# Reading the interface of a minibinder for a Bro-N domain protein

The starting design is a 64-residue, three-helix minibinder that lays its first helix across a largely helical face of the target, a Bro-N domain-containing protein.

Target sequence: MDKELILNLQNRFNDISNVLEDSDVEFWYGRDLQKILGYDRWENFSNVIEKAKKACQNSKIELSDHFRDVTKMVKLGSGAVREIVDIILTRYACYLITRSHRPPMGMHTRTTTAI

Starting binder: MSGEEFELLVAMGIAVSYEISEIKKMKERGVSPEAIQDFIERAIEEAKRDGYYDEFMEKLKEVL

Predicted starting complex, target first:
């Protein structure tokens, strides 16, 4: 186990966080999380997100508090602008995504700020 | 290092980050010491099971 690497990756995760304007609410973009988790294809990462959503539902936690589908505009190499899908995620949602094959911690740990 | 090992290490880092963030929030919000301890005990069990106990304990000392 490489303790130093794990702590370094924790810092990289915190570095890609965002804060909602005029609040202390943290969130992450799914596209950014995809990159640090090493998923090449959004489709494969989307399957992981769907498993995390199921884990959230099984824990009786409201999905819309932690997962919110969004779209964003990107400029292609040709100069054209295209709409792409993304998702904004709470820290809890990110945690569930990393545990896509394990149950989450218990309900008594639900102090996560909703988005 | 294999791709699977790398993804596991990233997942461990995110888990530590989440668990420590929750403990900080509980303390700031005045959550009872008993509830905080219960969360810590469950986080320790998970960290042992999933192989990030030493990393979690190091960060835990920083926030206690």
């Amino acid at each position: 186990m490489d303790k130093e690497l794990i702590l370094n990756l924790q810092n990289r995760f915190n570095d890609i966080s965002n804060v909602l304007e005029d609040s202390d609410v943290e969130f992450w973009y799914g596209r950014d999380l995809q990159k640090i988790l090493g998923y090449d294809r959004w489709e494969n990462f989307s399957n992981v997100i769907e498993k995390a959503k199921k884990a959230c539902q099984n824990s009786k936690i409201e999905l819309s508090d932690h997962f919110r589908d969004v779209t964003k505009m990107v400029k292609l190499g040709s100069g054209a602008v295209r709409e792409i899908v993304d998702i904004i995620l709470t820290r809890y949602a990110c945690y569930l995504i990393t545990r896509s094959h394990r149950p989450p911690m218990g309900m008594h740990t639900r102090t996560t700020t909703a988005i | 290092m294999s791709g699977e090992e790398f993804e596991l290490l990233v997942a461990m880092g995110i888990a530590v980050s989440y668990e420590i963030s929750e403990i900080k929030k509980m303390k700031e919000r005045g959550v009872s010491p008993e509830a905080i301890q219960d969360f810590i005990e469950r986080a320790i069990e998970e960290a042992k099971r999933d192989g990030y106990y030493d990393e979690f304990m190091e960060k835990l000392k920083e926030v206690l």

On helix 1, binder Val10 meets target Leu9 and Leu37, while binder Ile14 and Tyr18 lie against the target helix bearing Arg91, Tyr95 and Thr98. Helix 2 reaches target Tyr95 and Arg99, and helix 3 reaches target Lys3 and Ile6.

All structures and binding effects here are a model's predictions, presumably reasonable but not measured. Each trial mutates the best design so far, called the parent, and is compared with it.

## 1. F39E+E46H

On binder helix 2, Phe39 and Glu46 touch target Met105, and Glu46 also hydrogen-bonds to target Tyr95 and forms a salt bridge with Arg99. With F39E+E46H, the binder is predicted to hold the target less firmly, so the parent stays. The variant has no reliable pose, although losing the salt bridge is a plausible cost.

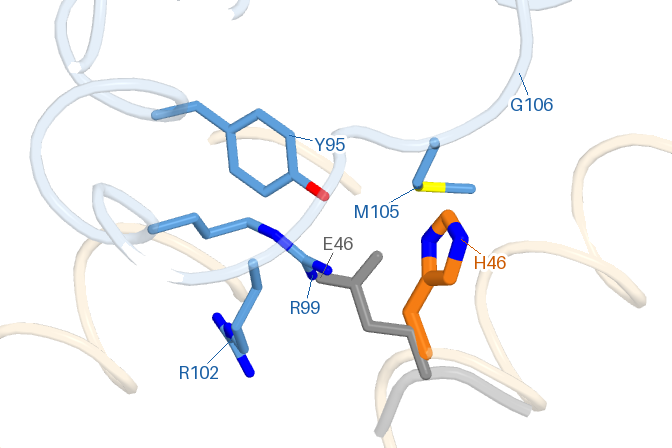
E46H overlaid on the parent's pose, with the old side chain gray, the new one orange, and target residues including Tyr95 and Arg99 blue. The close-ups each come from a single predicted structure, whose polar contacts are dashed; a bond that most other predictions lack is treated as absent in the text.

## 2. F39M+E55D

Binder Phe39 rests on target Met105, and Glu55, on helix 3, lies against target Lys3 and Ile6. Introducing F39M+E55D lowers predicted affinity, and the pair is dropped. The model cannot place this variant with confidence; the shorter aspartate might offer less packing surface, but either mutation could be responsible.

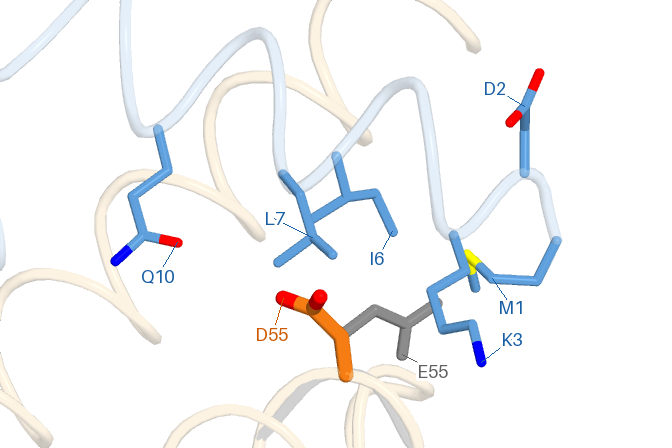
E55D overlaid on the parent's pose, near target Lys3, Ile6 and Leu7.

## 3. E22D+R42K

Binder Glu22, on helix 1, grazes target Thr112, and binder Arg42, on helix 2, grazes target Met105. E22D+R42K makes for a worse binder in the prediction and is set aside. Both charges are preserved and no dependable pose emerges, so the contacts leave this loss unexplained.

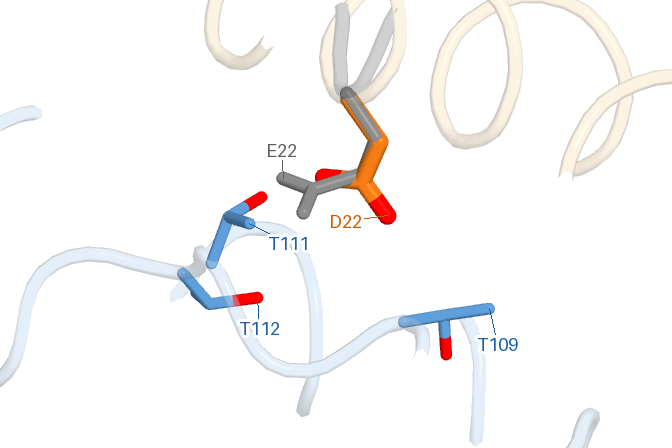
E22D overlaid on the parent's pose, near target Thr109, Thr111 and Thr112.

## 4. E7Y+E19H

Two helix 1 glutamates make only glancing contact: Glu7 with target Leu37 and Gly38, and Glu19 with target Tyr95 and Met105. E7Y+E19H is predicted to render the binder far more potent at binding, and this variant becomes the parent.

The pose shifts. Binder Tyr7 settles against target Leu37, Tyr39 and His101, hydrogen-bonding to the His101 backbone, while binder His19 meets target Tyr95. Removing charges beside nonpolar surfaces may matter as much as adding rings, and neither mutation can be credited alone.

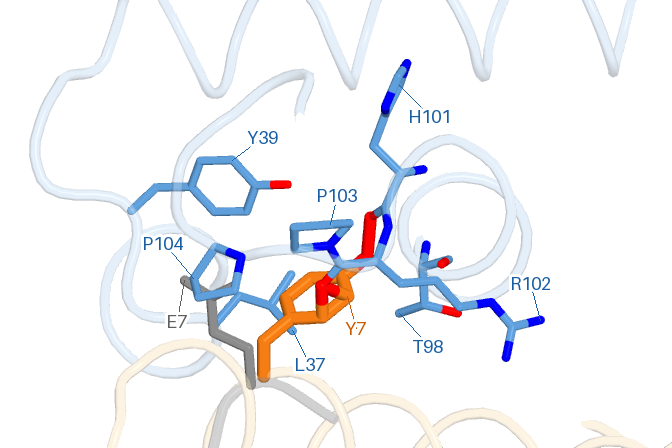
E7Y beside target Leu37, Tyr39 and His101.

## 5. I14R+D50A

Binder Ile14 nestles among target Phe13, Cys94 and Thr98, while Asp50, on helix 2, pairs with target Arg102. With I14R+D50A, the binder is expected to hold the target far less firmly, and neither is kept. There is no trustworthy pose, but forcing a long, charged arginine into a mostly nonpolar patch is a likely problem.

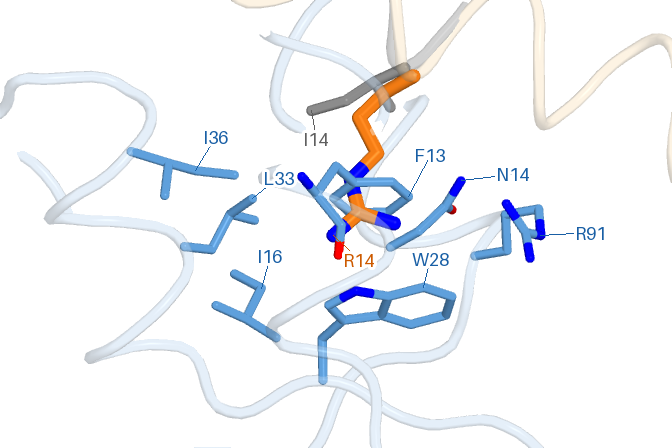
I14R overlaid on the parent's pose, near target Phe13, Leu33 and Arg91.

## 6. E4Q+Y7S

Binder Glu4, early in helix 1, has no consistent partner, whereas Tyr7 contacts target Leu37, Tyr39 and His101. Introducing E4Q+Y7S keeps predicted affinity about level, so the parent stands. Binder Gln4 remains unengaged, and Ser7 hydrogen-bonds to target His101 and the Leu37 backbone. These bonds may offset the lost packing, suggesting that the ring is replaceable.

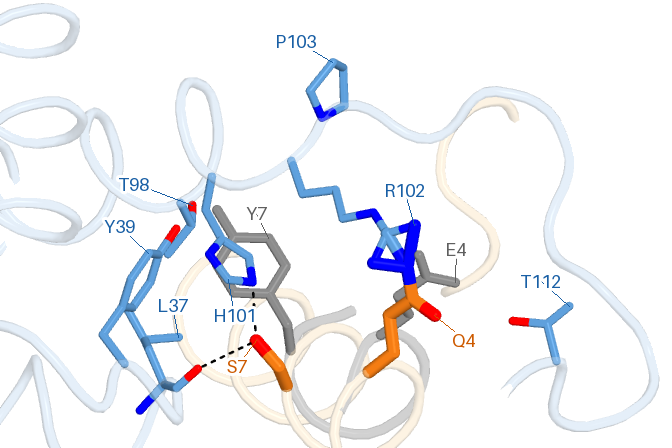
Y7S and E4Q with target Leu37, Tyr39 and His101.

## 7. D50E

Binder Asp50 forms a salt bridge with target Arg102. D50E makes for an essentially unchanged binder in the model and is not adopted. Glu50 finds no lasting contact, so this bridge probably contributes little, which adds to the suspicion on I14R in trial 5.

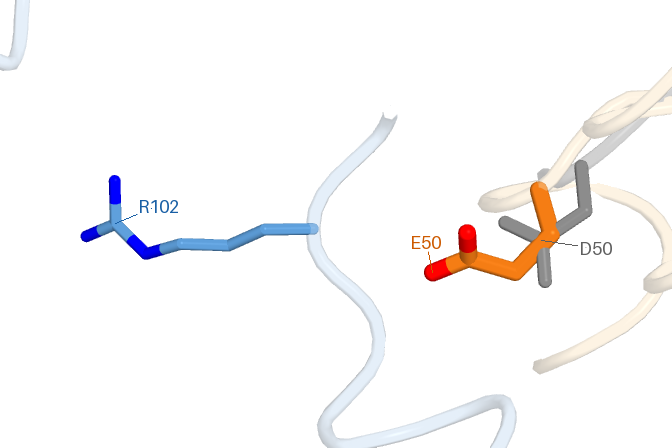
D50E with target Arg102.

## 8. Y18Q

The ring of binder Tyr18 lies against target Arg91, Tyr92 and Tyr95. Y18Q is predicted to leave the binder far less potent at binding than the parent, which is retained. No reliable pose results, but this single mutation isolates the position: glutamine presumably cannot replace the broad aromatic surface.

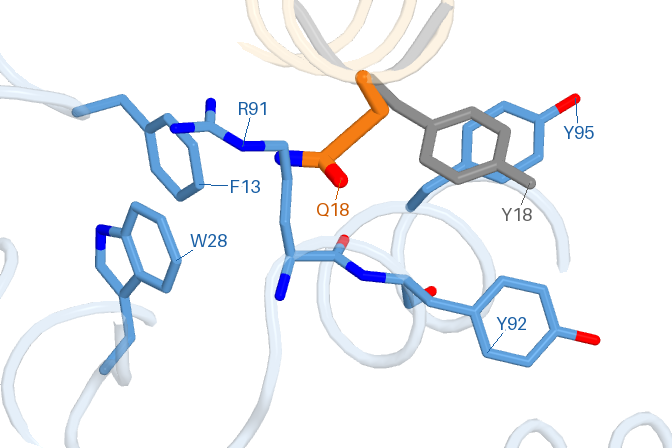
Y18Q overlaid on the parent's pose, near target Arg91, Tyr92 and Tyr95.

## 9. M1L+S17I

The binder's N-terminal Met1 touches target Leu5, and Ser17, on helix 1, hydrogen-bonds to target Arg91. With M1L+S17I, the modelled binder holds the target far less firmly, and the pair is discarded.

Binder Leu1 still touches target Leu5. Binder Ile17 presses on target Gln10 and Arg91 without the hydrogen bond, and binder Ser21 loses its packing against that arginine. A bulky, branched residue may crowd this polar spot.

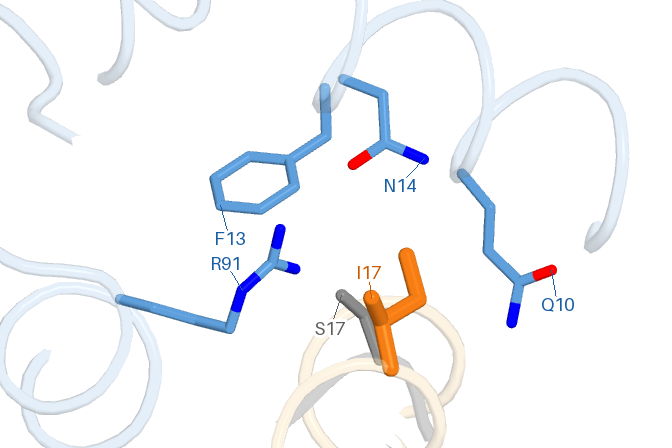
S17I among target Gln10, Phe13, Asn14 and Arg91.

## 10. Y7F+G13Y

Binder Tyr7 engages target Leu37, Tyr39 and His101, while Gly13, midway along helix 1, only brushes target Ile6 and Gln10. Introducing Y7F+G13Y lowers computed affinity, so the parent stays.

Binder Phe7 loses target Tyr39 and the backbone hydrogen bond. Binder Tyr13 reaches target Gln10, Phe13 and Asn14, but helix 3 loses packing on target Lys3 and Ile6. Since position 7 tolerates serine, bulk at 13 seems the likelier cause.

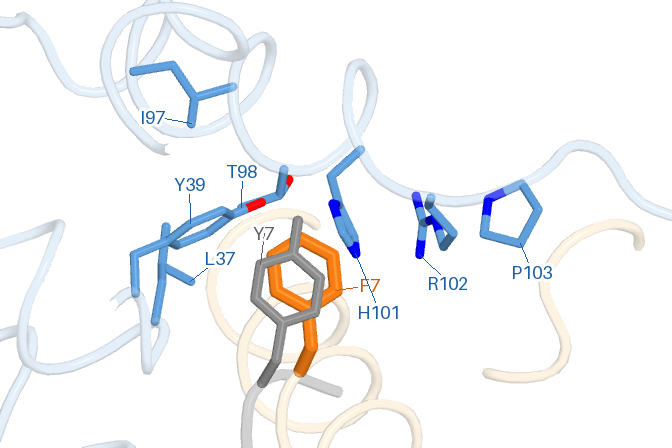
Y7F beside target Leu37, Tyr39 and His101.

## 11. L8F+V10A

On helix 1, Leu8 touches target Arg102, and Val10 touches target Leu9, Ile36 and Leu37. L8F+V10A makes for a binder of about equal predicted strength and is not carried forward. Binder Phe8 meets target Pro103, and Ala10 gives up only target Leu37. Renewed contacts from binder Ser17 to target Phe13 and Asn14 may compensate.

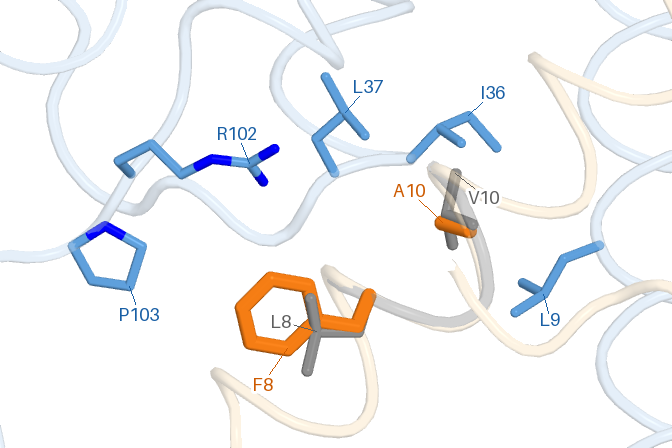
V10A and L8F with target Leu9, Ile36, Leu37, Arg102 and Pro103.

## 12. E4A+E46R

Binder Glu4 has no regular contact, while Glu46 leans on target Tyr95 and hydrogen-bonds to it. E4A+E46R is expected to render the binder far less potent at binding, and both are dropped.

Binder Ala4 stays unengaged, Arg46 scarcely meets target Tyr95, and binder Asp50 loses its bridge to target Arg102. Reversing the charge near the target's arginines, while giving up the hydrogen bond, is the probable cause.

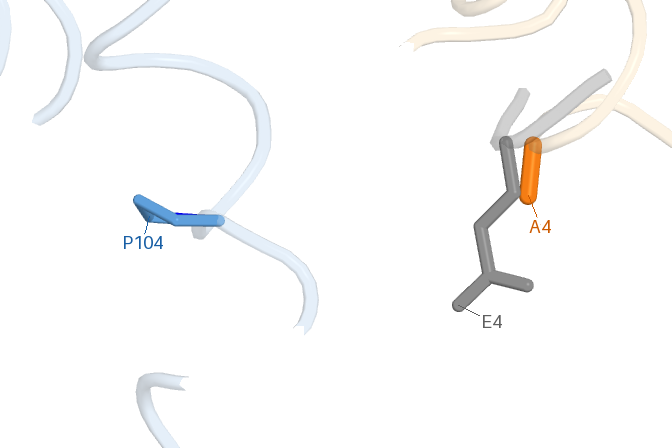
E4A with target Pro104.

## 13. S17A+Y18F

Binder Ser17 hydrogen-bonds to target Arg91, and binder Tyr18 covers target Arg91, Tyr92 and Tyr95. With S17A+Y18F, the binder is predicted to hold the target less firmly, so the parent remains. Binder Phe18 keeps the same partners, while Ala17 touches target Gln10 but cannot form the hydrogen bond. That bond may explain the loss, though both mutations remove a hydroxyl.

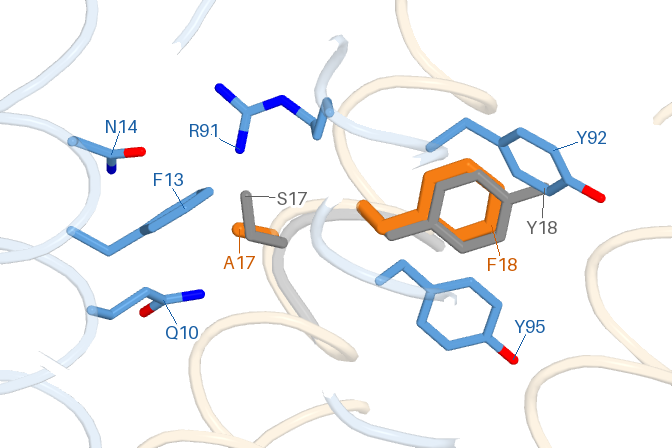
Y18F and S17A with target Gln10, Arg91, Tyr92 and Tyr95.

## 14. F6L+G13A

On helix 1, Phe6 lies against target Leu9, Arg12 and Ile36, and Gly13 skims target Ile6 and Gln10. Introducing F6L+G13A greatly raises predicted affinity, giving a new parent.

Binder Leu6 makes only faint contact, but Ala13 fits against target Leu9 and Gln10. Binder Tyr7 gains target Thr98 and a hydrogen bond to the Ile97 backbone. Alanine may fill a small gap and steady the helix, while the smaller leucine may let it settle; their shares cannot be separated.

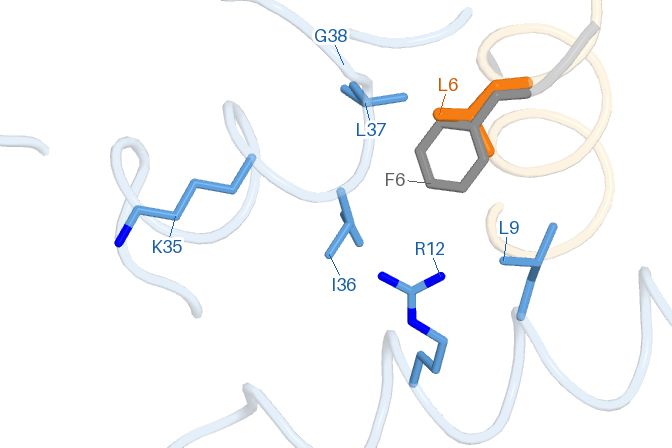
F6L near target Leu9, Arg12, Ile36 and Gly38.

## 15. Y7L+V16I

Binder Tyr7 now contacts target Leu37, Tyr39, Thr98 and His101 and bonds to the backbone of Ile97 and Thr98. Binder Val16 touches target Gln10. Y7L+V16I makes for a roughly unchanged binder in the prediction, and the parent is kept. Binder Leu7 retains target Leu37 and His101, and binder Ile16 retains target Gln10, suggesting that tyrosine's hydrogen bonds are dispensable.

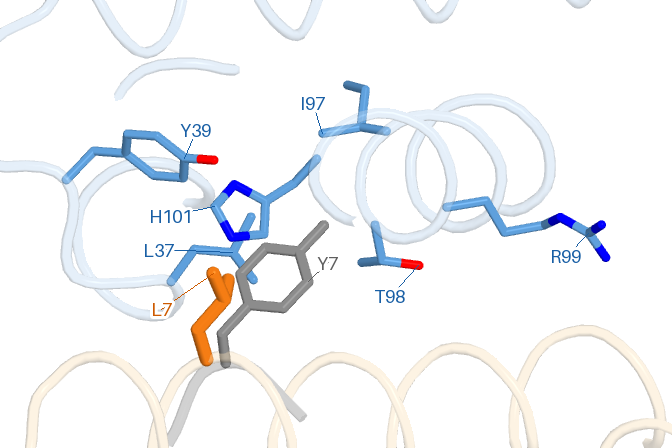
Y7L beside target Leu37, Tyr39, Thr98 and His101.

## 16. A15Y+E55S

Binder Ala15, on helix 1, sits against target Tyr95, and binder Glu55 against target Lys3 and Ile6. A15Y+E55S is computed to render the binder far less potent at binding and is rejected.

Binder Tyr15 gains no additional partner, Ser55 hardly reaches target Ile6, and helix 1 loses contacts with target Ile6, Gln10 and Ile97. The large ring may wedge the helix away, and serine may also pack poorly.

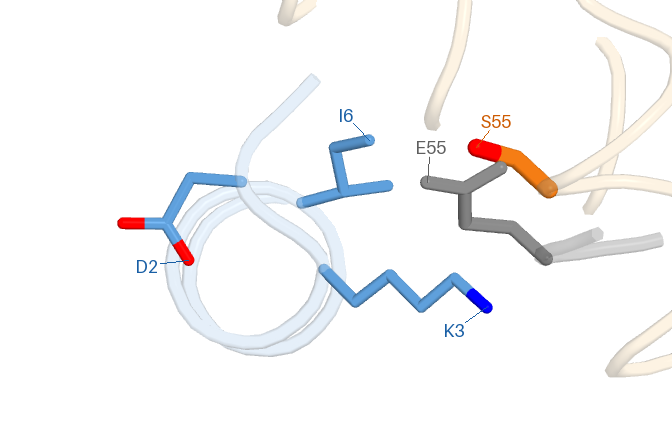
E55S near target Asp2, Lys3 and Ile6.

## 17. A13K+I14V

Binder Ala13 meets target Leu9 and Gln10, and binder Ile14 meets target Phe13, Cys94, Tyr95 and Thr98. With A13K+I14V, the modelled binder holds the target far less firmly, leaving the parent in place.

Binder Val14 keeps the same partners. Binder Lys13 lies on target Ile6 and Gln10, while binder Val16, Ser17 and Glu55 lose contacts. Lysine probably overfills a tight site, although valine's smaller volume could contribute.

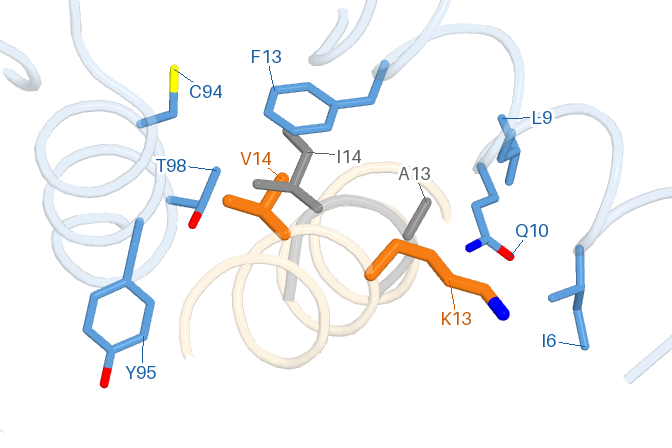
I14V and A13K with target Ile6, Gln10, Phe13, Cys94 and Thr98.

## 18. E55A

Binder Glu55 rests on target Lys3 and Ile6. Introducing E55A raises predicted affinity, and the mutation is kept. Ala55 tucks against target Ile6 and Leu7, while binder Asp54 and Glu58 pick up packing on target Lys3. A small, nonpolar, helix-favoring residue seems to suit this patch, consistent with the poorer variants carrying aspartate or serine here.

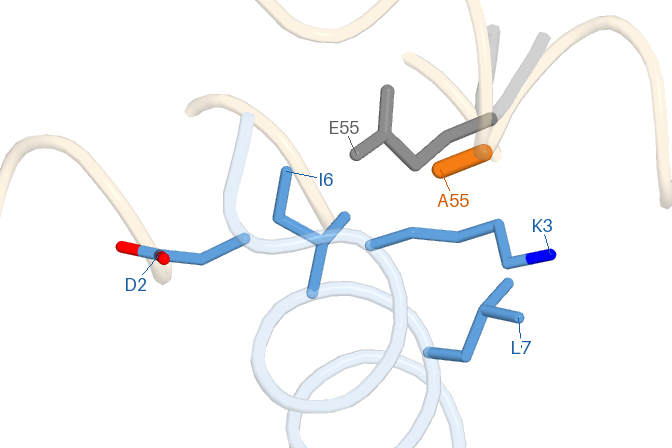
E55A beside target Lys3, Ile6 and Leu7.

## What this target wants from a binder

The best design carries F6L+E7Y+G13A+E19H+E55A and is predicted to bind far better than the start, with a confidently modelled interface.

Final binder: MSGEELYLLVAMAIAVSYHISEIKKMKERGVSPEAIQDFIERAIEEAKRDGYYDAFMEKLKEVL

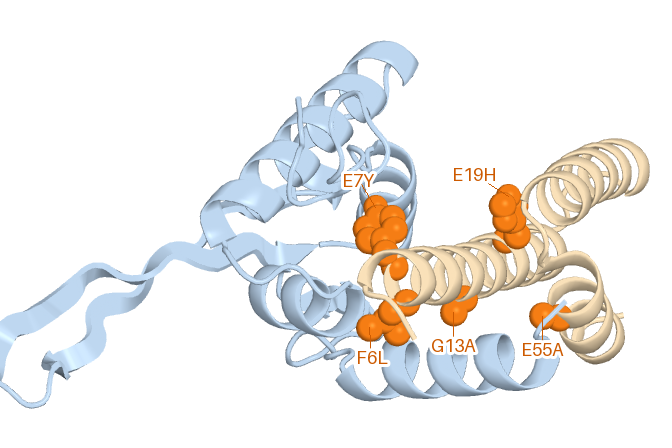
The final complex, with the target pale blue, the binder pale orange and side chains that differ from the start as orange spheres.

The predictions favor a nonpolar core on binder helix 1: isoleucine at 14 against target Phe13, Cys94 and Thr98, and an aromatic ring at 18 against target Arg91, Tyr92 and Tyr95. Around it, they favor hydrogen bonds from binder Ser17 to target Arg91 and from binder Glu46 to target Tyr95.

Alanine is preferred at binder positions 13, 15 and 55, where the target appears to come close. Positions 7 and 19 fare better with their glutamates replaced, with histidine at 19 and tyrosine, serine or leucine at 7. Position 6 appears not to need a ring. Of these preferences, only those at 18 and 55 rest on single mutations.

The predictions disfavor variants with bulk at binder positions 13, 15 or 17, a charge at 14, no ring at 18, or a positive residue at 46. They favor side chains that fit the available space while leaving their neighbors' contacts intact.